Nanobody variants against a chemoreceptor zinc-binding domain

A tyrosine on a helical surface is the landmark of this site. The target is a chemoreceptor zinc-binding domain-containing protein from Gammaproteobacteria, and the binder is a 115-residue nanobody (VHH). All structures and binding outcomes here are computed, not measured.

Target sequence: MSSIANTIYQAIVNHTHWKKHLHDIIKQGGNPDDFAIEQDQFDNWLKTNAKELSQYEHYSKVVELNRKLHYEAQKIIHLALSGKPTEAKALIEYGSDFEHLSQNLVQNIIAWHDIVIGKKQQQG

Starting nanobody: QLQLVESGGGLVQAGGSMRLSCAASRNIAPFAMGWHRQAPGKQRELVAKIILGRAEYADSVKGRFTISRDNTKNTVYLQMNSLKVEDTAVYYCAAEDLLTLDGYWGQGTQVTVSS

Co-folded model of the target and the binder:
């Protein structure tokens, strides 16, 4: 019933599609405009609803991680579409800053979702 | 690194019910979990998936099958009611790590629905 819970759920689903698309762009090229739309929507929601969302302990961490991840993704896309796919792949592979940021973001979004739906009480 | 083990399959008469279980070797909270099936001579198809407590179903099983998960037991279930001969297949538990996108499959369990 919560619109917050619905938006957080969709953010996780969109994140998995987004990562798969980024890997496809590195491998075979593509249009970066399609890639940006889902991040713009989640980012805008975080900014527009900051007053309500800041009551949750995970909010500021998710905002920070999402911003850093977007920055890393832009570097990767630039390399991939500038004829440097090997360099782009190095920035997204296991152990990369991108993977660390992505996994940390997803972990925080899942924990946030759990609190919103009432599985865990938010620590005061 | 995730191991999945299905159980609960077997022979059942049409109209009957059966419950499949999928035991995971570790915490399944960060995973999208699902059930797929492959009938003889057909391609493997998605039956049900569950992500963060939200279930989705193939049209052919909607209203008859229910997927659920118990994160405290690292177990996913598929409750199958009103079974049809067409439901005969090997049923596979599947997981996708939401963090890494790595995919994992169980070995499958046979479900045979007799008329």

Numbering is sequential along each chain and follows no antibody scheme. In the starting model, binder CDR2 residues Ile51, Leu52 and Arg54 gather around target Tyr9. In CDR3, Leu98, Leu99 and Leu101 lie against the target helices, and Glu96 pairs with target Lys20. Every mutation is in the nanobody, and each variant is built on and compared with the parent, the best design so far.

1. Ala29Lys is predicted to stabilize the complex greatly. The CDR1 alanine has no lasting contact, whereas the longer, positively charged lysine forms a salt bridge with target Asp114. Binder Glu56 also gains a hydrogen bond to target Tyr9. The new charge pair is the likeliest source of the gain, and this variant becomes the parent.

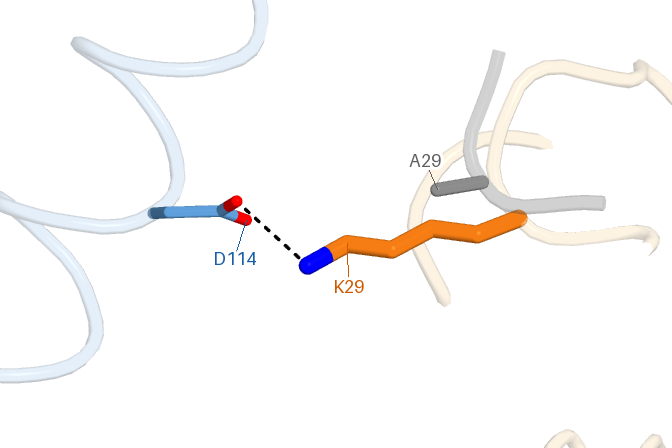
Ala29Lys beside target Asp114, with the old side chain in gray, the new one in orange and the target residue in blue. Here and below, any dashes link polar atoms that lie close in one sampled model; some don't hold up in repeat predictions, and the text doesn't count them.

2. Arg54Asn is predicted to be neutral. In CDR2, the arginine rests on target Met1 and Tyr9 and hydrogen-bonds to Asn6, while the shorter asparagine keeps only the Tyr9 contact. The other two interactions appear dispensable, at least with a small polar amide in this position. The parent keeps Arg54.

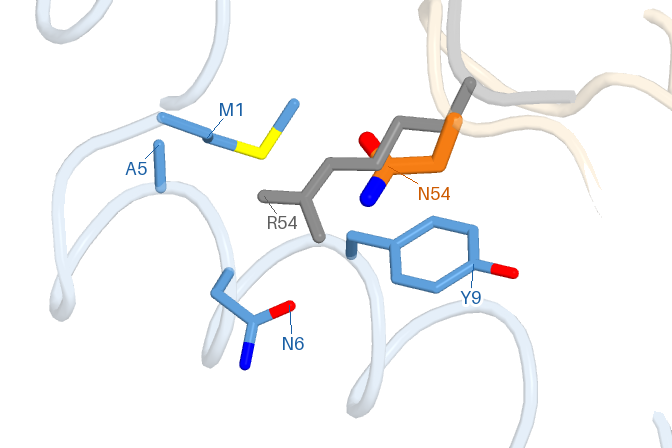
Arg54Asn with target Met1, Ala5, Asn6 and Tyr9.

3. Ile51Arg + Thr100Met gives a much poorer predicted binder. In the parent, Ile51 of CDR2 sits against target Tyr9, and Thr100 of CDR3 only grazes target Gln103. The variant cannot be placed reliably on the target and is dropped. A long, charged side chain may disrupt the nonpolar packing at Tyr9, but the effects of the two mutations cannot be separated.

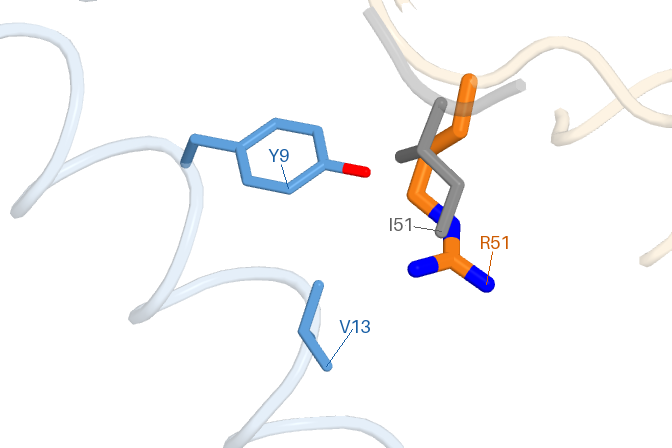
Ile51Arg with target Tyr9 and Val13.

4. With Ile51Leu, the modelled interface is essentially unchanged. Leucine lies against target Tyr9 as isoleucine does, which suggests that this contact accepts either branching pattern in an aliphatic side chain of this size. Ile51 stays.

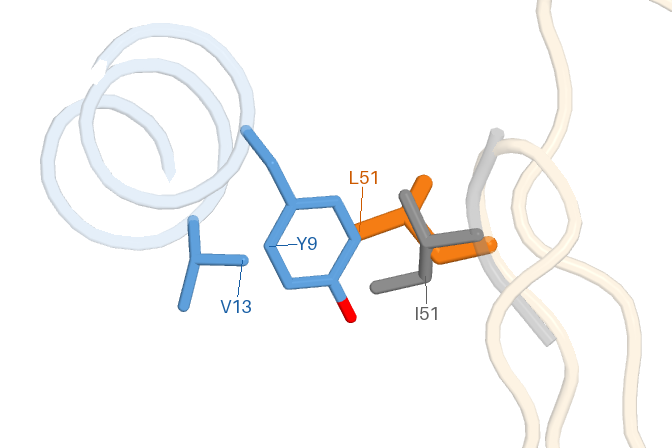
Ile51Leu near target Tyr9 and Val13.

5. Leu99Asp is predicted to be strongly deleterious. The CDR3 leucine covers target Gln103, Val106 and Gln107, and its backbone hydrogen-bonds to target Lys19. Aspartate keeps that bond and the Val106 contact, and adds a salt bridge to Lys19 and hydrogen bonds to target Ser102 and the Gln103 backbone. However, it also lands near the negative charge of target Glu99, and binder Glu56 loses its bond to target Tyr9. Repulsion, reduced nonpolar packing and the cost of stripping water from a carboxylate probably outweigh the new bonds. Leu99 is retained.

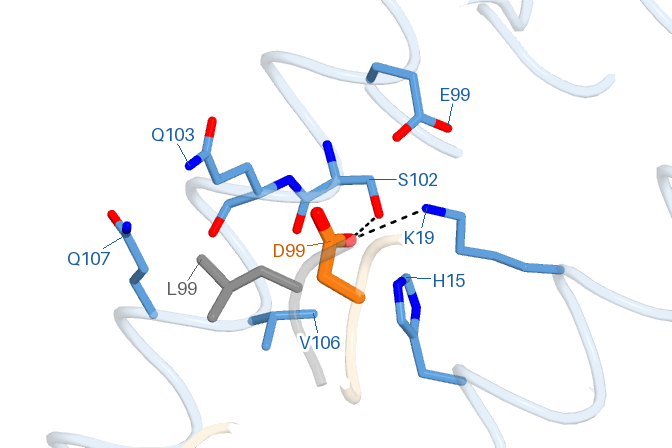
Leu99Asp among target Lys19, Glu99, Ser102, Gln103, Val106 and Gln107.

6. Arg54Trp + Glu96Asp is predicted to destabilize the complex severely. Tryptophan spreads over target Met1, Ala5, Asn6 and Tyr9, exchanging the arginine's hydrogen bond to Asn6 for one to target His113. In CDR3, aspartate is one methylene shorter than glutamate and loses the salt bridge with target Lys20. Either the broken charge pair or the bulky ring could be responsible, and neither mutation is kept.

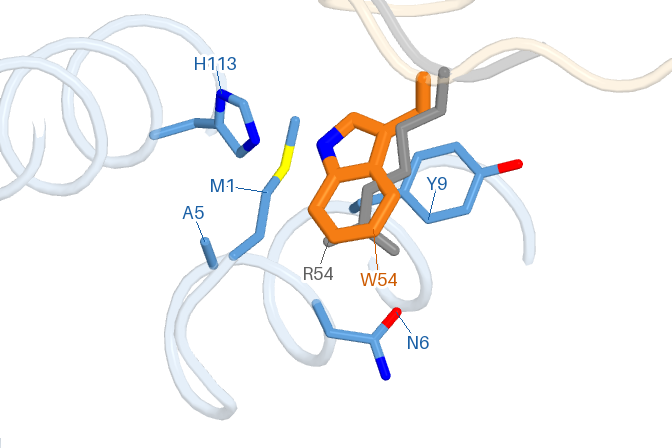
Arg54Trp with target Met1, Ala5, Asn6, Tyr9 and His113.

7. Asp97Asn is neither a better nor a poorer predicted binder. This CDR3 position makes no persistent contact with the target as an acid or as an amide, so its charge seems to matter little to the interface. The parent is unchanged.

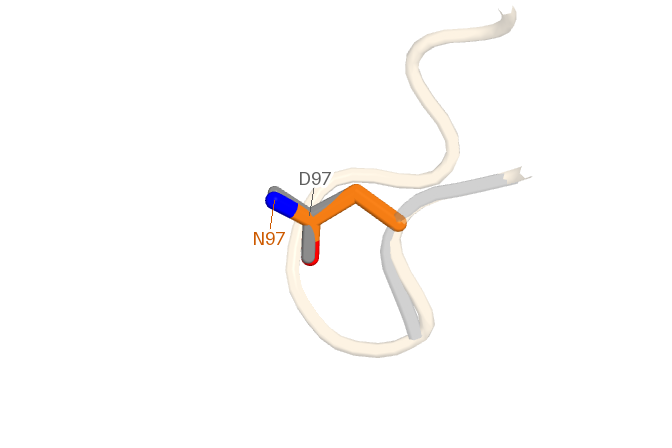
Asp97Asn, with no target residue close enough to be drawn.

8. With Leu52Tyr, the modelled interface deteriorates sharply. The CDR2 leucine fits against target Ile12, Ile110 and His113, a largely nonpolar patch spanning two helices. The tyrosine variant has no dependable bound arrangement from which to read contacts. A larger, rigid ring with a polar tip plausibly fits this patch badly, and Leu52 stays.

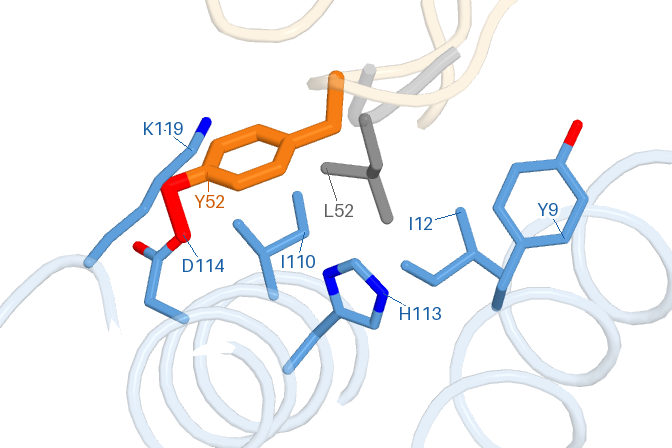
Leu52Tyr with target Tyr9, Ile12, Ile110, His113 and Asp114.

9. Arg54Met is a far poorer predicted binder and is set aside. Arginine contacts target Met1, Asn6 and Tyr9, but with methionine the nanobody's placement becomes uncertain. Loss of charge alone is an unlikely explanation, since uncharged asparagine is tolerated. The position may instead favor a polar, hydrogen-bonding group, which methionine lacks.

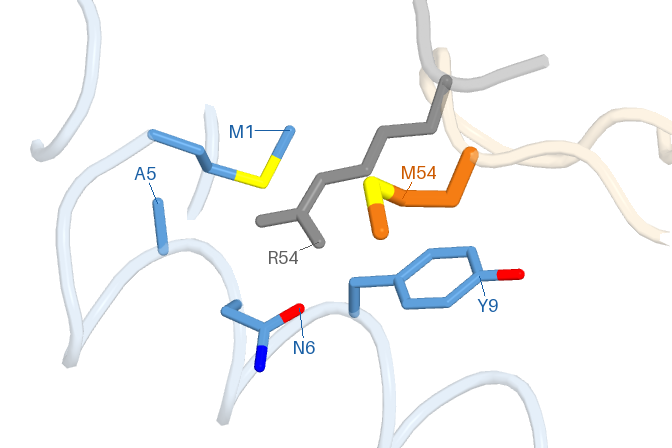
Arg54Met beside target Met1, Ala5, Asn6 and Tyr9.

10. Leu52Ser is predicted to be highly deleterious. No convincing complex emerges for the variant. Serine is small and polar, and probably cannot cover the surface of target Ile12, Ile110 and His113 that leucine occupies. Taken with the tyrosine result, this suggests that both size and nonpolar character matter here. The parent keeps leucine.

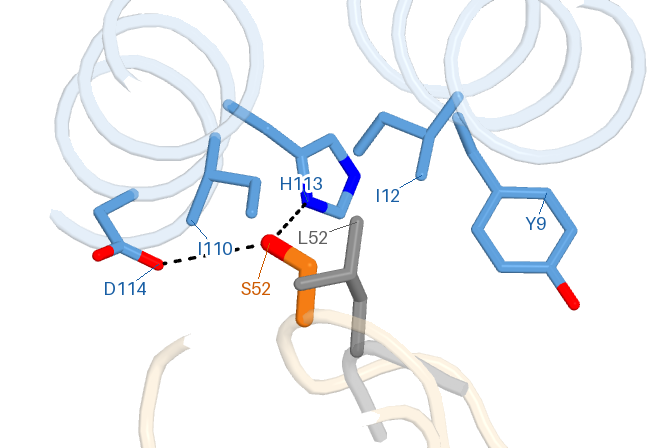
Leu52Ser among target Tyr9, Ile12, Ile110, His113 and Asp114.

11. Gly53Asn is predicted to be beneficial. The CDR2 glycine has no consistent contact, and asparagine just brushes target His113 and Ile117. Such light contacts do not fully explain the gain, though replacing a flexible glycine may also steady the loop. The variant becomes the parent, now carrying Lys29 and Asn53.

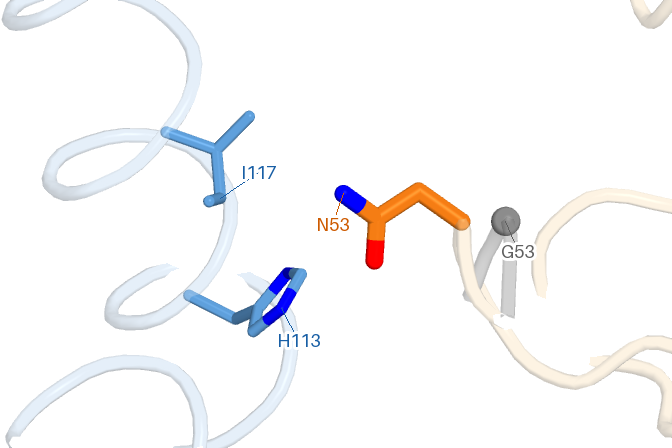
Gly53Asn with target His113 and Ile117.

12. With Pro30Tyr + Glu56Trp, the modelled interface improves. In CDR1, proline only skims target Ile110, whereas tyrosine lies against both Gln107 and Ile110. In CDR2, Glu56 has only marginal contact with target Tyr9 in this parent, and tryptophan finds no regular partner. Binder Ile51 gains a backbone hydrogen bond to Tyr9 and binder Leu52 settles against that residue, while Leu52 and Leu98 both lose their packing with target Ile12. The gain cannot be assigned to either mutation alone, and both pass into the new parent.

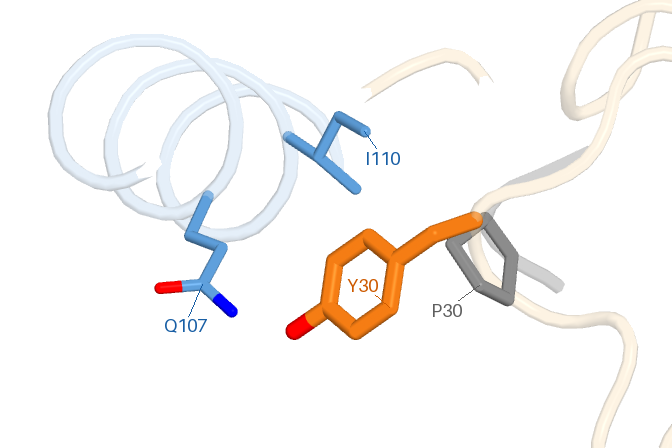
Pro30Tyr with target Gln107 and Ile110.

13. Tyr30Asn leaves the predicted stability of the complex about the same. Asparagine keeps the contact with target Ile110 and gives up Gln107. Elsewhere, binder Leu98 regains target Ile12, and binder Leu52 loses Ile110. An aromatic ring at position 30 thus appears unnecessary in this parent, although the other shifts may compensate. Tyr30 is kept.

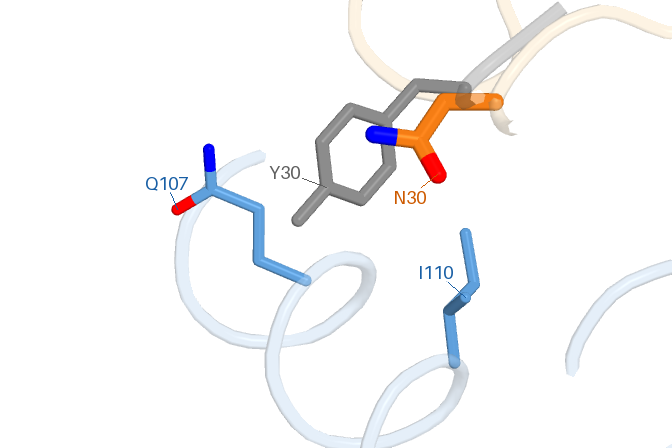
Tyr30Asn beside target Gln107 and Ile110.

14. Leu98Val + Leu101Ala is predicted to destabilize the complex greatly. In the parent's CDR3, Leu101 rests on target Thr16, Lys19 and Lys20, while Leu98 lightly touches target Ile12, Thr16, Val106 and Ile110. With both shortened, the model yields no trustworthy binding geometry. Lost nonpolar coverage is a reasonable inference, since even lysines offer hydrocarbon stems to pack against, but each leucine's share is unknown. Both leucines stay.

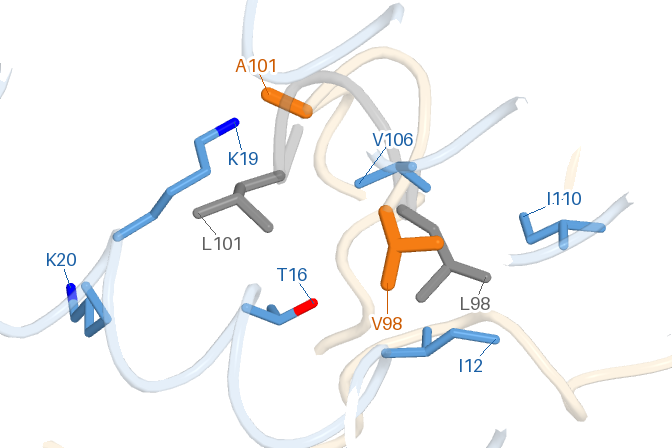
Leu98Val + Leu101Ala with target Ile12, Thr16, Lys19, Lys20, Val106 and Ile110.

15. For Tyr30Phe, the predicted effect is neutral. Phenylalanine meets target Gln107 and Ile110 just as tyrosine does, so the hydroxyl seems to add little. This agrees with the tolerance for asparagine at the same position. The parent retains Tyr30.

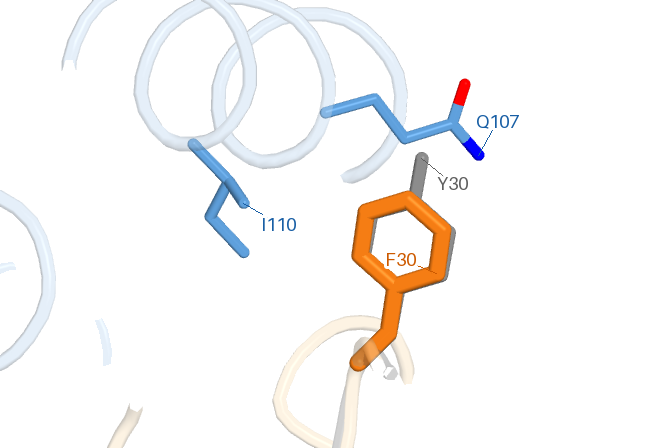
Tyr30Phe near target Gln107 and Ile110.

16. Arg54Glu makes a much poorer predicted binder. In the current parent, arginine lies on target Asn6 and Tyr9 and hydrogen-bonds to Asn6, while the glutamate variant has no well-defined position on the target. Polarity alone is apparently insufficient, and a negative group that cannot donate hydrogen bonds may be unsuitable here. The parent's contacts reveal no acidic neighbor that would repel it. Arg54 stays.

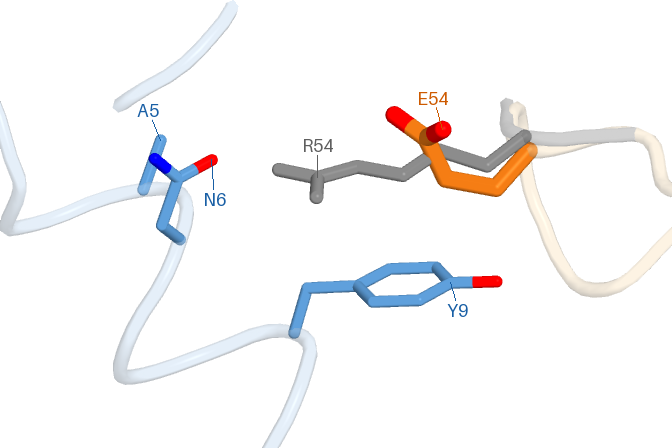
Arg54Glu, laid onto the parent's pose, with target Ala5, Asn6 and Tyr9.

17. With Arg54Phe, the modelled interface deteriorates markedly. The ring contacts target Ala5, Asn6 and Tyr9 but cannot make the arginine's hydrogen bond to Asn6. Binder Ile51 loses its backbone bond to Tyr9 and binder Leu52 its packing there, although Leu52 and Leu98 recover target Ile12. As with methionine, a nonpolar side chain seems ill suited to this position, perhaps because it disturbs how CDR2 sits around Tyr9. The mutation is not carried forward.

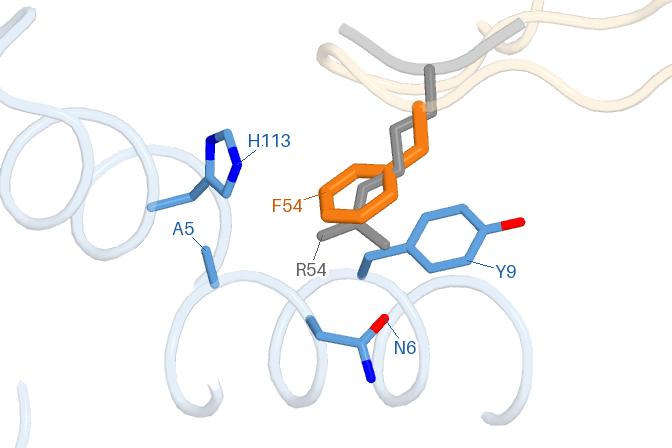
Arg54Phe with target Ala5, Asn6, Tyr9 and His113.

18. Leu52Ile is predicted to be neutral. Isoleucine preserves the leucine's contacts with target Tyr9 and Ile110 and loses the one with His113. A branched aliphatic side chain of the same volume appears sufficient for this patch. With no clear gain, the parent keeps Leu52.

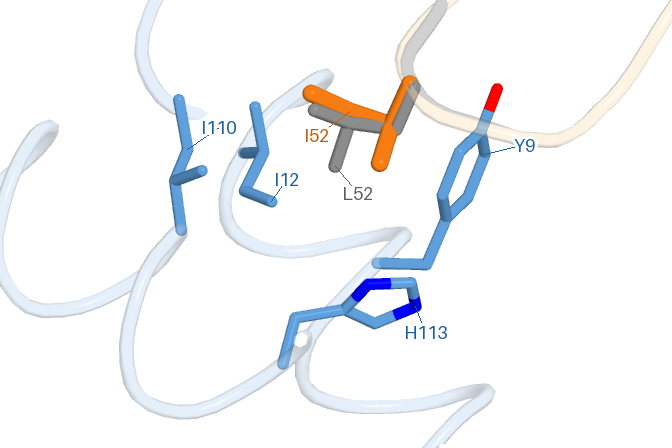
Leu52Ile among target Tyr9, Ile12, Ile110 and His113.

19. Leu52Gln is predicted to be severely deleterious. Leucine nestles against target Tyr9, Ile110 and His113, whereas the glutamine variant cannot be positioned with any certainty. Glutamine is close to leucine in size, so its polar amide is the likelier problem on this mostly nonpolar surface. The parent stands.

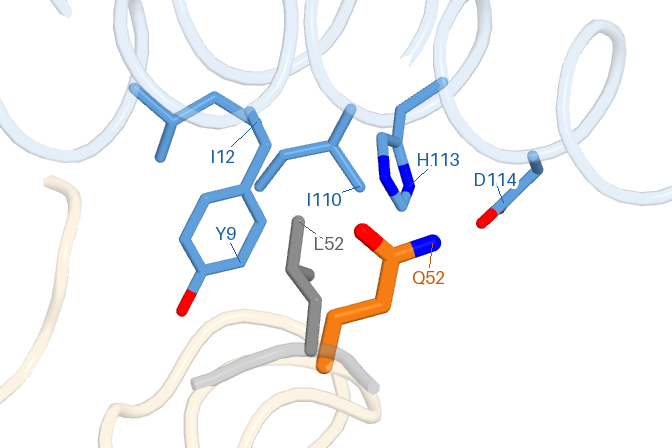
Leu52Gln, laid onto the parent's pose, with target Tyr9, Ile12, Ile110, His113 and Asp114.

The best design overall is variant 12, which carries Ala29Lys + Pro30Tyr + Gly53Asn + Glu56Trp. It is a far better predicted binder than the starting nanobody, and its interface is modelled with confidence.

Final nanobody: QLQLVESGGGLVQAGGSMRLSCAASRNIKYFAMGWHRQAPGKQRELVAKIILNRAWYADSVKGRFTISRDNTKNTVYLQMNSLKVEDTAVYYCAAEDLLTLDGYWGQGTQVTVSS

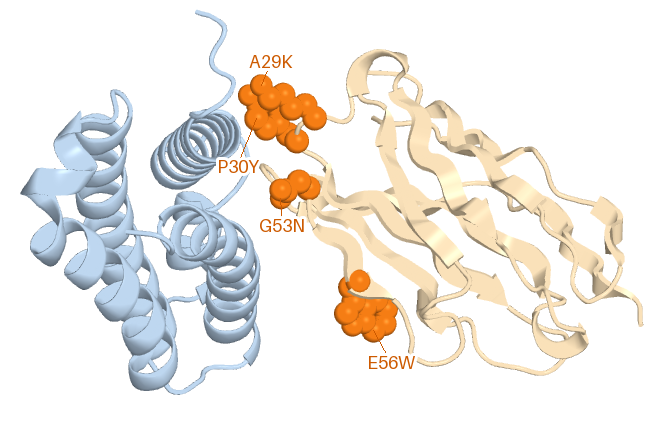
The whole final complex, with the target in pale blue, the binder in pale orange and the side chains that differ from the start as orange spheres.

Against this target, the predictions favor aliphatic packing along the helices, supported by two salt bridges. Binder Lys29 pairs with target Asp114 and gives the largest predicted gain of the series. Binder Glu96 pairs with target Lys20, which the shorter aspartate does not reach, although that mutation is only seen alongside another.

In CDR2, the models favor leucine or isoleucine at both 51 and 52, the first against target Tyr9 and the second spanning Tyr9 and Ile110. Position 54, beside target Asn6 and Tyr9, does best with a polar, non-acidic side chain such as arginine or asparagine, and asparagine is preferred to glycine at 53. In CDR3, leucines carry the packing: Leu99 on target Gln103, Val106 and Gln107, and Leu101 on target Thr16, Lys19 and Lys20. There is more freedom at binder position 30, which accepts tyrosine, phenylalanine or asparagine, and at 97, which accepts aspartate or asparagine. The separate value of binder Trp56 is unresolved.

The predictions argue against tyrosine, serine or glutamine at binder position 52, against methionine, phenylalanine or glutamate at 54, and against aspartate at 99, near target Glu99. They also disfavor shortening binder Leu98 and Leu101 together, as well as the pairs Ile51Arg + Thr100Met and Arg54Trp + Glu96Asp. Extra contacts alone do not ensure better predicted binding: the models favor side chains whose size, polarity and charge suit the target surface around them.